The target is an AMP-activated protein kinase glycogen-binding domain-containing protein from the PVC group of bacteria. Its binding site spans several strands and neighboring loops, with a mix of hydrophobic and charged side chains.

Target sequence: MGTQSSGKRIKFQLQAEPGCEVFVAGSFNGWNPKKNRLKFAAGVYATTLVVTPGRHEYKFVVDGVWCVDPSCPEWAPNGLGSLNSVLTVG

Starting nanobody (VHH) sequence: EVQLVESGGGLVQPGGSLTLSCAASGFTSSIQITAWYRQAPGKKRELVAIISTLGSIRYMDSVKGRFTISRDNAKNSVYLQMNSLRAEDTAVYYCAAILFRRDEFSWGQGTLVTVSS

Co-folded model of the target and the binder:
């Protein structure tokens, strides 16, 4: 009882061509690029995860290539010559 | 590949305005994010503003309310309107883009902005 009271359901969505293998990775899943697959439907890849409150950073992984989320409201430099997407869960 | 060419830099007095342009060519349909960075002499290159192809925008705090980033998809161009310029805005301004499936910035050559009396 009461084991999941702190998380919120967050939808992750990416437009890309059909036939890709798409994952999301970030602070909420230990940056695991193979754990949370997005499913293609109606022209987009999407999944919903329960994410704990706080500031998280994430990226998509598309056919093994890391990609930012271009639709997110915030990005942060990652020190590797690119950006991470930022999600804040209240 | 994309090529990014900045223009619009110059000498301007404090309180003045400039508009910077970043024209993109090449595989421009792959651009997801365009950003302006700046680098003052002896300092690290720092992010100024970001715009995504989907219209999401972010500014560094010190430029909020003074700078506006915008996008013209028909011209494959991104603009930085800089108002109320201050001496600390003096820097080389760089346009940079992230392409879909490429996880590093492509950079322009830079354009110099000097804010001085």
């Amino acid at each position: 009882m009461g084991t999941q009271s702190s998380g919120k359901r967050i939808k992750f969505q990416l437009q890309a061509e059909p036939g890709c293998e798409v994952f999301v990775a970030g602070s909420f899943n230990g940056w695991n690029p193979k754990k949370n697959r997005l499913k293609f439907a109606a022209g987009v890849y999407a999944t919903t995860l329960v994410v704990t409150p706080g500031r998280h950073e994430y990226k998509f992984v598309v056919d093994g290539v890391w990609c930012v989320d271009p639709s997110c409201p915030e990005w942060a430099p990652n020190g590797l010559g690119s950006l991470n997407s930022v999600l804040t869960v209240g | 590949e994309v090529q990014l060419v900045e223009s619009g830099g110059g000498l301007v007095q404090p309180g003045g305005s400039l508009t910077l342009s970043c024209a993109a060519s090449g595989f421009t349909s792959s651009i997801q994010i365009t950003a302006w960075y700046r680098q003052a002499p002896g300092k690290k290159r720092e992010l100024v503003a970001i715009i995504s192809t989907l219209g999401s925008i972010r500014y560094m705090d010190s430029v909020k309310g003074r700078f506006t980033i915008s996008r013209d998809n028909a011209k494959n161009s991104v603009y930085l309107q800089m108002n109320s310029l201050r001496a600390e805005d003096t820097a080389v301004y760089y346009c940079a883009a992230i392409l879909f499936r490429r996880d590093e910035f492509s950079w322009g050559q830079g354009t110099l902005v000097t804010v001085s009396s």

Residues are numbered sequentially along each chain, not by an antibody scheme. All structures and binding effects are model predictions, and experiments might show otherwise. Each design mutates the working design, the best binder so far, and is compared with it.

## Design 1: R101D

Arg101 in the binder's CDR3 forms salt bridges with target Glu17 and Asp63. With R101D, predicted affinity decreases. No reliable pose emerges, but aspartate would probably be repelled by this acidic patch.

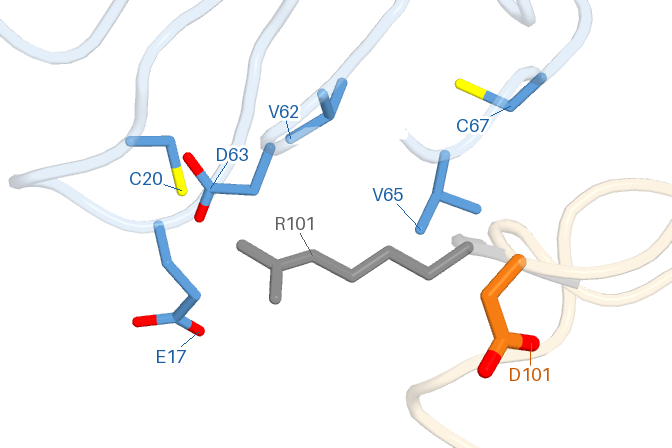
R101D near target Glu17 and Asp63, with the old side chain gray, the new one orange and target residues blue. In every panel, a dashed line is a polar contact in that particular model; some don't hold up in repeat predictions, and the text doesn't count them.

## Design 2: S52I and D103P

In CDR2, Ser52 hydrogen-bonds to the backbone of target Pro70 and touches Trp75. Binder Asp103 engages target Lys59, Trp66 and Ser82. Together, S52I and D103P reduce predicted binding. The pose is uncertain, and lost polar contacts at either position could be responsible.

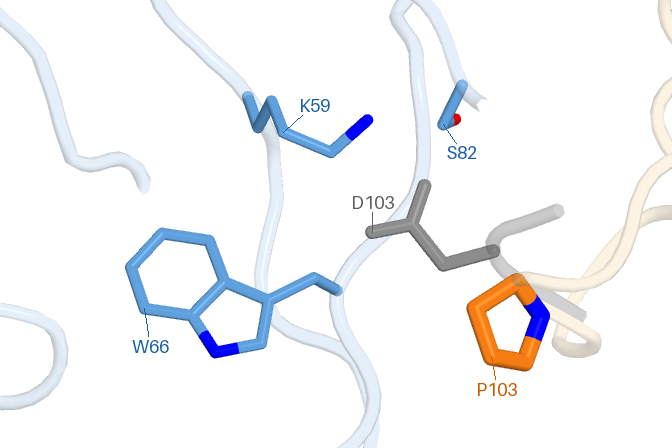
D103P, overlaid on the working design's pose, near target Lys59, Trp66 and Ser82.

## Design 3: S56G and R101I

S56G removes a side chain lying against target Trp75, and R101I removes the charge facing target Glu17 and Asp63. The pair is predicted to destabilize the complex. Without a dependable pose, loss of the salt bridges is only a plausible cause.

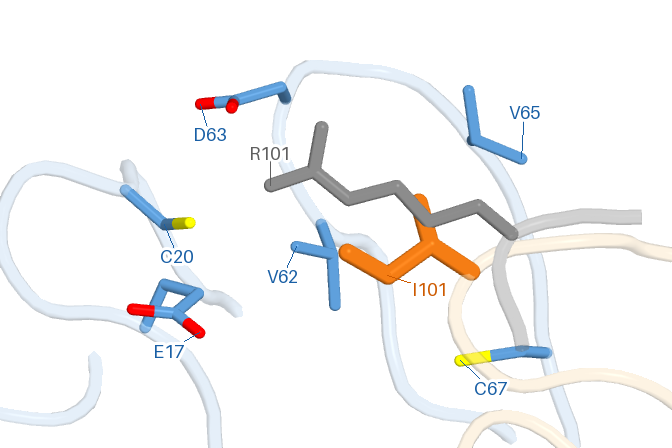
R101I near target Glu17, Val62 and Asp63.

## Design 4: R58Q

Arg58 in CDR2 forms a salt bridge with target Glu74. On mutation to glutamine, predicted affinity increases greatly. Gln58 touches target Glu74 and Trp75 and hydrogen-bonds to the Trp75 backbone, an arrangement that seems worth more than the charge pair. R58Q enters the working design.

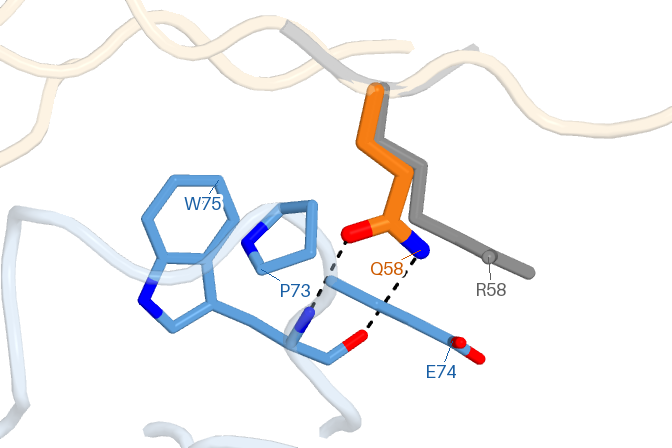
R58Q beside target Pro73, Glu74 and Trp75.

## Design 5: F100P

F100P replaces a CDR3 aromatic ring resting on target Cys67. Predicted binding is sharply reduced. Pro100 makes no lasting contact, and binder Ser52 loses its hydrogen bond to target Pro70. Proline may both remove hydrophobic packing and reshape the loop.

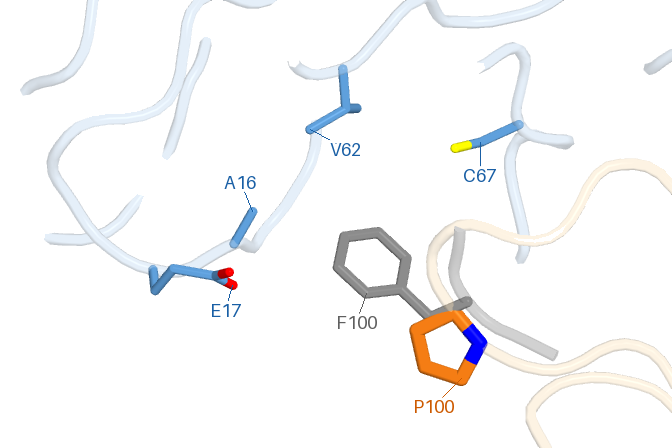
F100P near target Ala16, Val62 and Cys67.

## Design 6: S52D and L54I

Binder Ser52 bonds to the target's Pro70 backbone, while nearby Leu54 covers target Pro70 and Ser71. S52D with L54I is predicted to destabilize the complex strongly. Asp52 keeps only the contact with target Trp75, Ile54 has no consistent partner, and binder Ser56 loses its bond to target Cys72. CDR2 appears to loosen, though either mutation could be the cause.

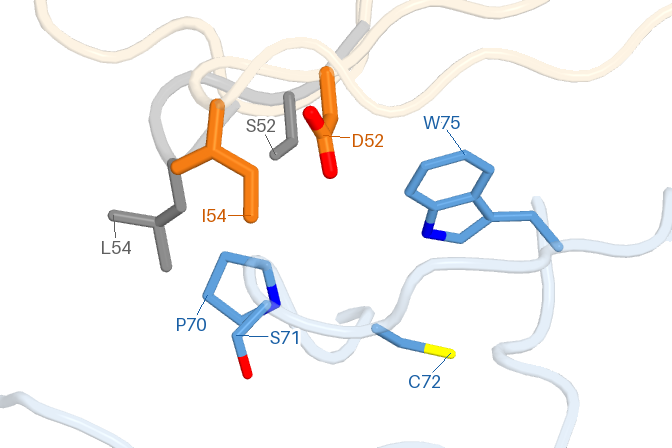
S52D and L54I near target Pro70, Ser71 and Trp75.

## Design 7: S52F

S52F alone replaces the serine nestled against target Pro70 and Trp75. Predicted affinity decreases steeply, and the binder cannot be placed reliably. Phenylalanine lacks the hydrogen-bonding hydroxyl and is probably too large here.

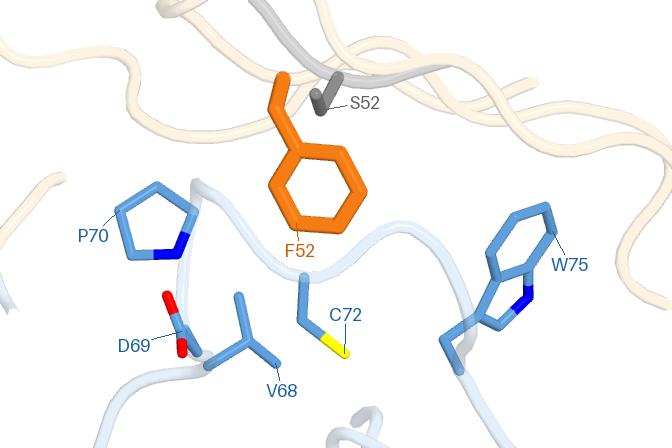
S52F among target Val68, Pro70 and Trp75.

## Design 8: Q58D

Binder Gln58 lies against target Glu74 and bonds to the Trp75 backbone. With Q58D, predicted binding is greatly reduced. Asp58 still touches Trp75 but loses the bond and the Glu74 contact. It is likely too short, and Glu74 may repel it.

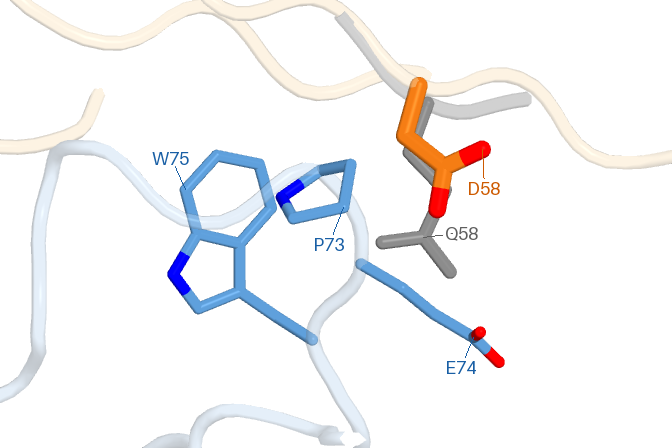
Q58D beside target Glu74 and Trp75.

## Design 9: S56I and D103T

Binder Ser56 hydrogen-bonds to the target backbone at Ser71 and Cys72, and binder Asp103 forms a salt bridge with target Lys59. S56I with D103T is predicted to stabilize the complex. Ile56 spreads across target Ser71, Cys72, Pro73 and Trp75. Thr103 gives up the salt bridge but bonds to the target's Trp66 backbone and, through its own backbone, to Ser82. Broader packing, the new bonding or both may explain the gain. Both mutations are carried forward.

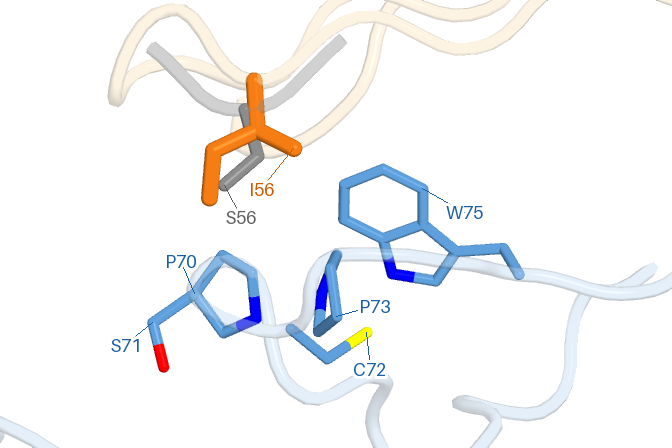
S56I beside target Ser71, Cys72, Pro73 and Trp75.

## Design 10: T103H and F105I

In CDR3, Thr103 bonds to target Trp66, while Phe105 shares a backbone hydrogen bond with target Gly81 and rests on Ser82 and Leu83. T103H plus F105I brings a large decrease in predicted affinity. His103 only grazes target Val65 and Ser82, and Ile105 loses the Gly81 bond and the Leu83 contact. This end of the loop probably loses its anchoring.

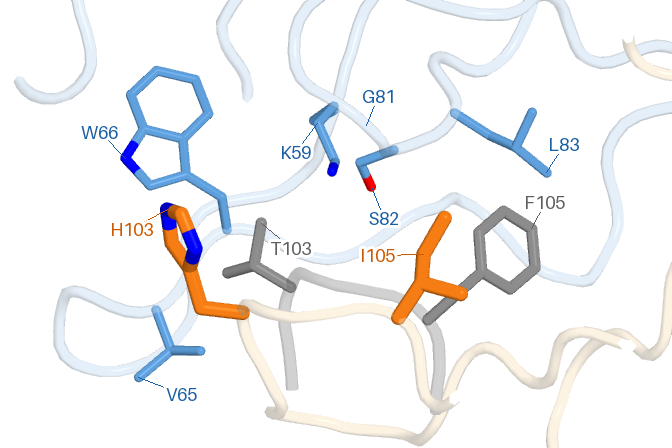
T103H and F105I near target Trp66, Gly81, Ser82 and Leu83.

## Design 11: S52G and F105W

S52G removes the hydroxyl bonded to target Pro70, and F105W enlarges the ring on target Ser82 and Leu83. Predicted binding is reduced. Trp105 retains the phenylalanine's contacts, whereas Gly52 merely brushes target Trp75, and binder Ile98 loses target Val68 and Leu83. The missing hydroxyl is a likely factor, but the larger ring may contribute.

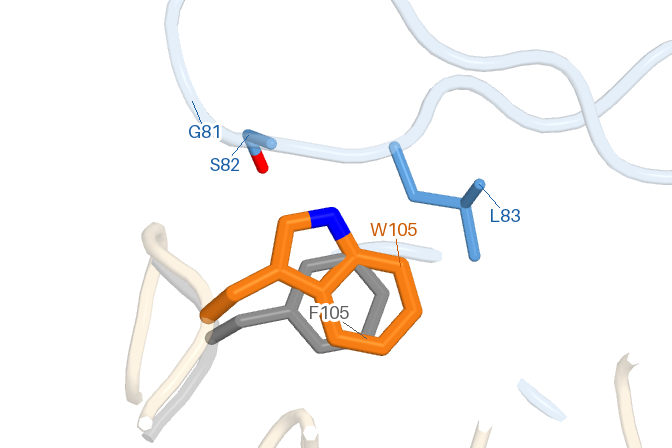
F105W beside target Gly81, Ser82 and Leu83.

## Design 12: Q32V and T53S

Gln32 in CDR1 touches target Pro70, while Thr53 in CDR2 has no persistent partner. With Q32V and T53S, predicted binding is improved. Both new residues only skim the target near Pro70, so their own contacts do not explain the gain. The effect may be indirect, since binder Ser52 gains packing against target Pro70, as does Gln58 against target Trp75. Both mutations join the working design.

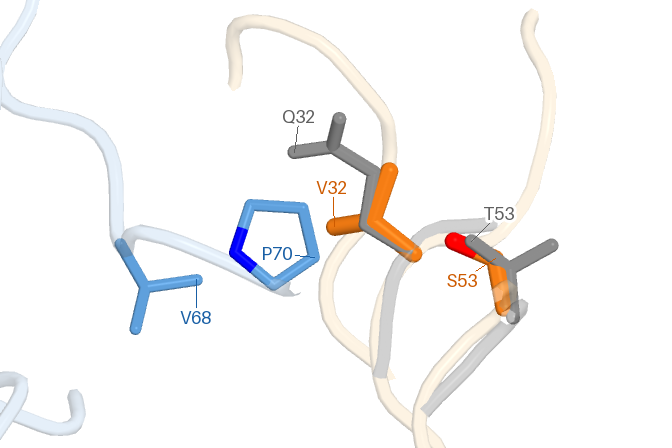
Q32V and T53S near target Val68 and Pro70.

## Design 13: Q58M and F105T

Binder Gln58 bonds to the target's Trp75 backbone, and binder Phe105 covers target Ser82 and Leu83. Combining Q58M and F105T is predicted to destabilize the complex greatly. Met58 keeps the packing without the bond. Thr105 bonds to target Gly81 but loses the ring's packing, and binder Thr103 lets go of target Trp66. Losses in both loops may add up.

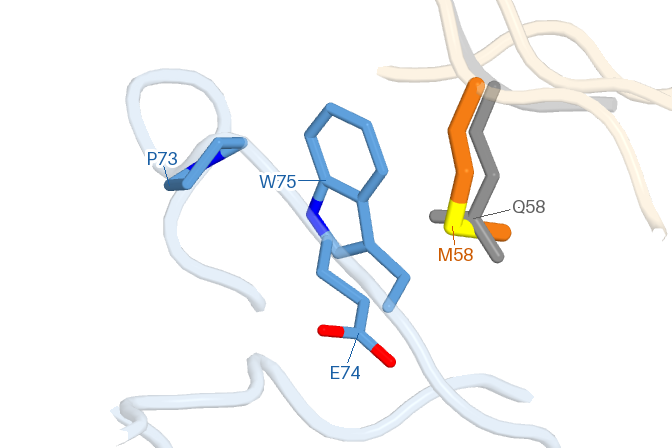
Q58M beside target Glu74 and Trp75.

## Design 14: I56A and E104G

I56A shortens the side chain spanning target Ser71, Cys72, Pro73 and Trp75, and E104G replaces a residue touching target Gly81. Predicted affinity decreases sharply. Ala56 reaches only Trp75, Gly104 makes faint contact, and binder Ser52 loses its bond to target Pro70. Alanine is probably too small, and glycine may make CDR3 too flexible.

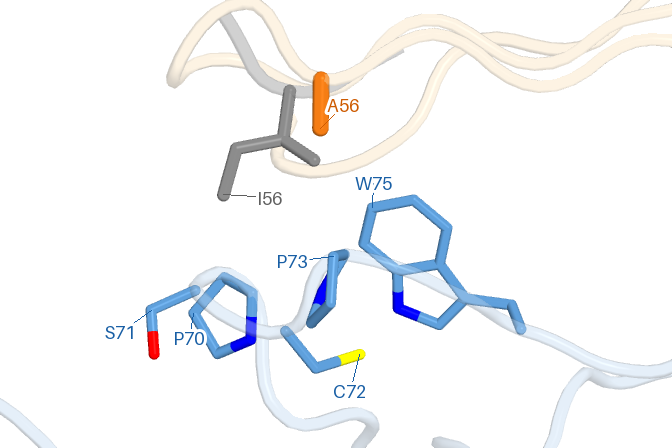
I56A near target Ser71, Cys72, Pro73 and Trp75.

## Design 15: I56W

I56W enlarges the same binder side chain, which lies on the target between Ser71 and Trp75. Predicted binding is reduced. Trp56 meets the same partners, but binder Ile98 loses target Val68. The extra bulk may shift the binder without reaching anything new.

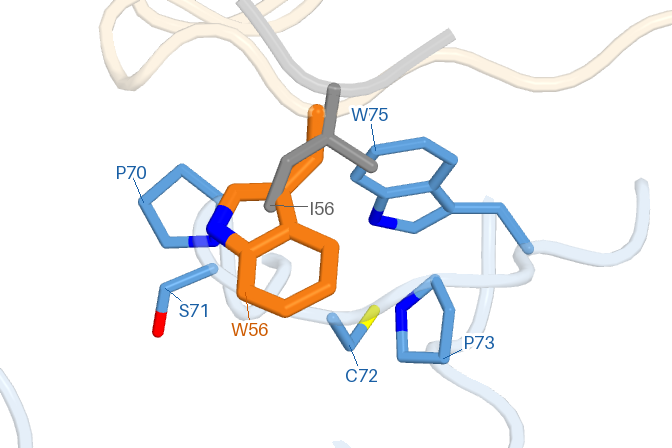
I56W beside target Ser71, Cys72, Pro73 and Trp75.

## Design 16: Q58Y and R101W

Binder Gln58 bonds to target Trp75, and binder Arg101 pairs with target Glu17 and Asp63. With Q58Y and R101W, predicted affinity decreases greatly. Tyr58 touches target Glu74 and Trp75 without the bond, and Trp101 trades the salt bridges for packing on target Cys20 and Val62. Aromatic contact apparently does not make up for the lost polar interactions.

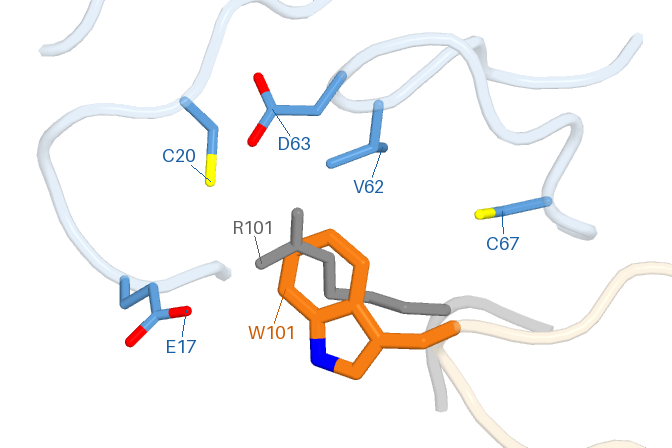
R101W near target Glu17, Cys20, Val62 and Asp63.

## What the predictions favor

Design 12 is the best overall. It carries Q32V, T53S, S56I, R58Q and D103T, its interface is modelled with confidence, and its predicted binding is greatly improved over the start.

Final sequence: EVQLVESGGGLVQPGGSLTLSCAASGFTSSIVITAWYRQAPGKKRELVAIISSLGIIQYMDSVKGRFTISRDNAKNSVYLQMNSLRAEDTAVYYCAAILFRRTEFSWGQGTLVTVSS

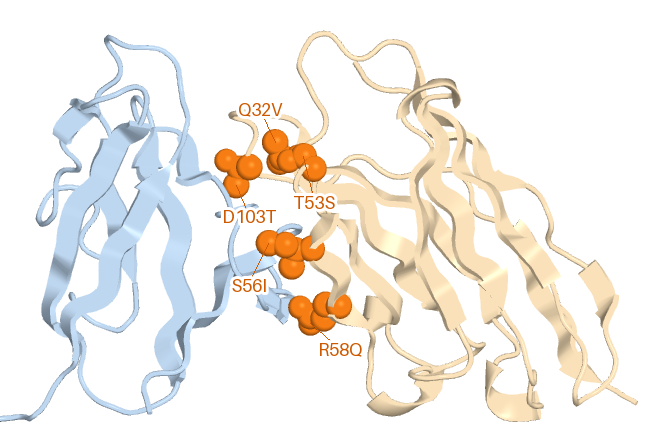
The whole final complex, with the target pale blue, the binder pale orange and side chains that differ from the start as orange spheres.

The predictions favor a binder that surrounds target Trp75, here with Ile33, Ile50, Ser52, Ile56 and Gln58, and hydrogen-bonds to the nearby target backbone. In CDR2, that means a small hydroxyl side chain at 52, probably a medium-sized hydrophobic one at 56, and glutamine at 58, the only gain traced to a single mutation.

In CDR3, they favor keeping phenylalanine at 100 and a positive charge at 101, facing target Glu17 and Asp63. Threonine at 103 against target Trp66 and an aromatic ring at 105 against target Leu83 also appear suitable, as do Val32 and Ser53 in the other binder loops, though this evidence comes only from paired mutations.

The changes to avoid, by these predictions, are bulky aromatics at binder positions 52 and 56, negative charge at 58 or 101, proline in the contacting stretch of CDR3, and mutations that give up the hydrogen bonds to the target backbone at Pro70 and Trp75.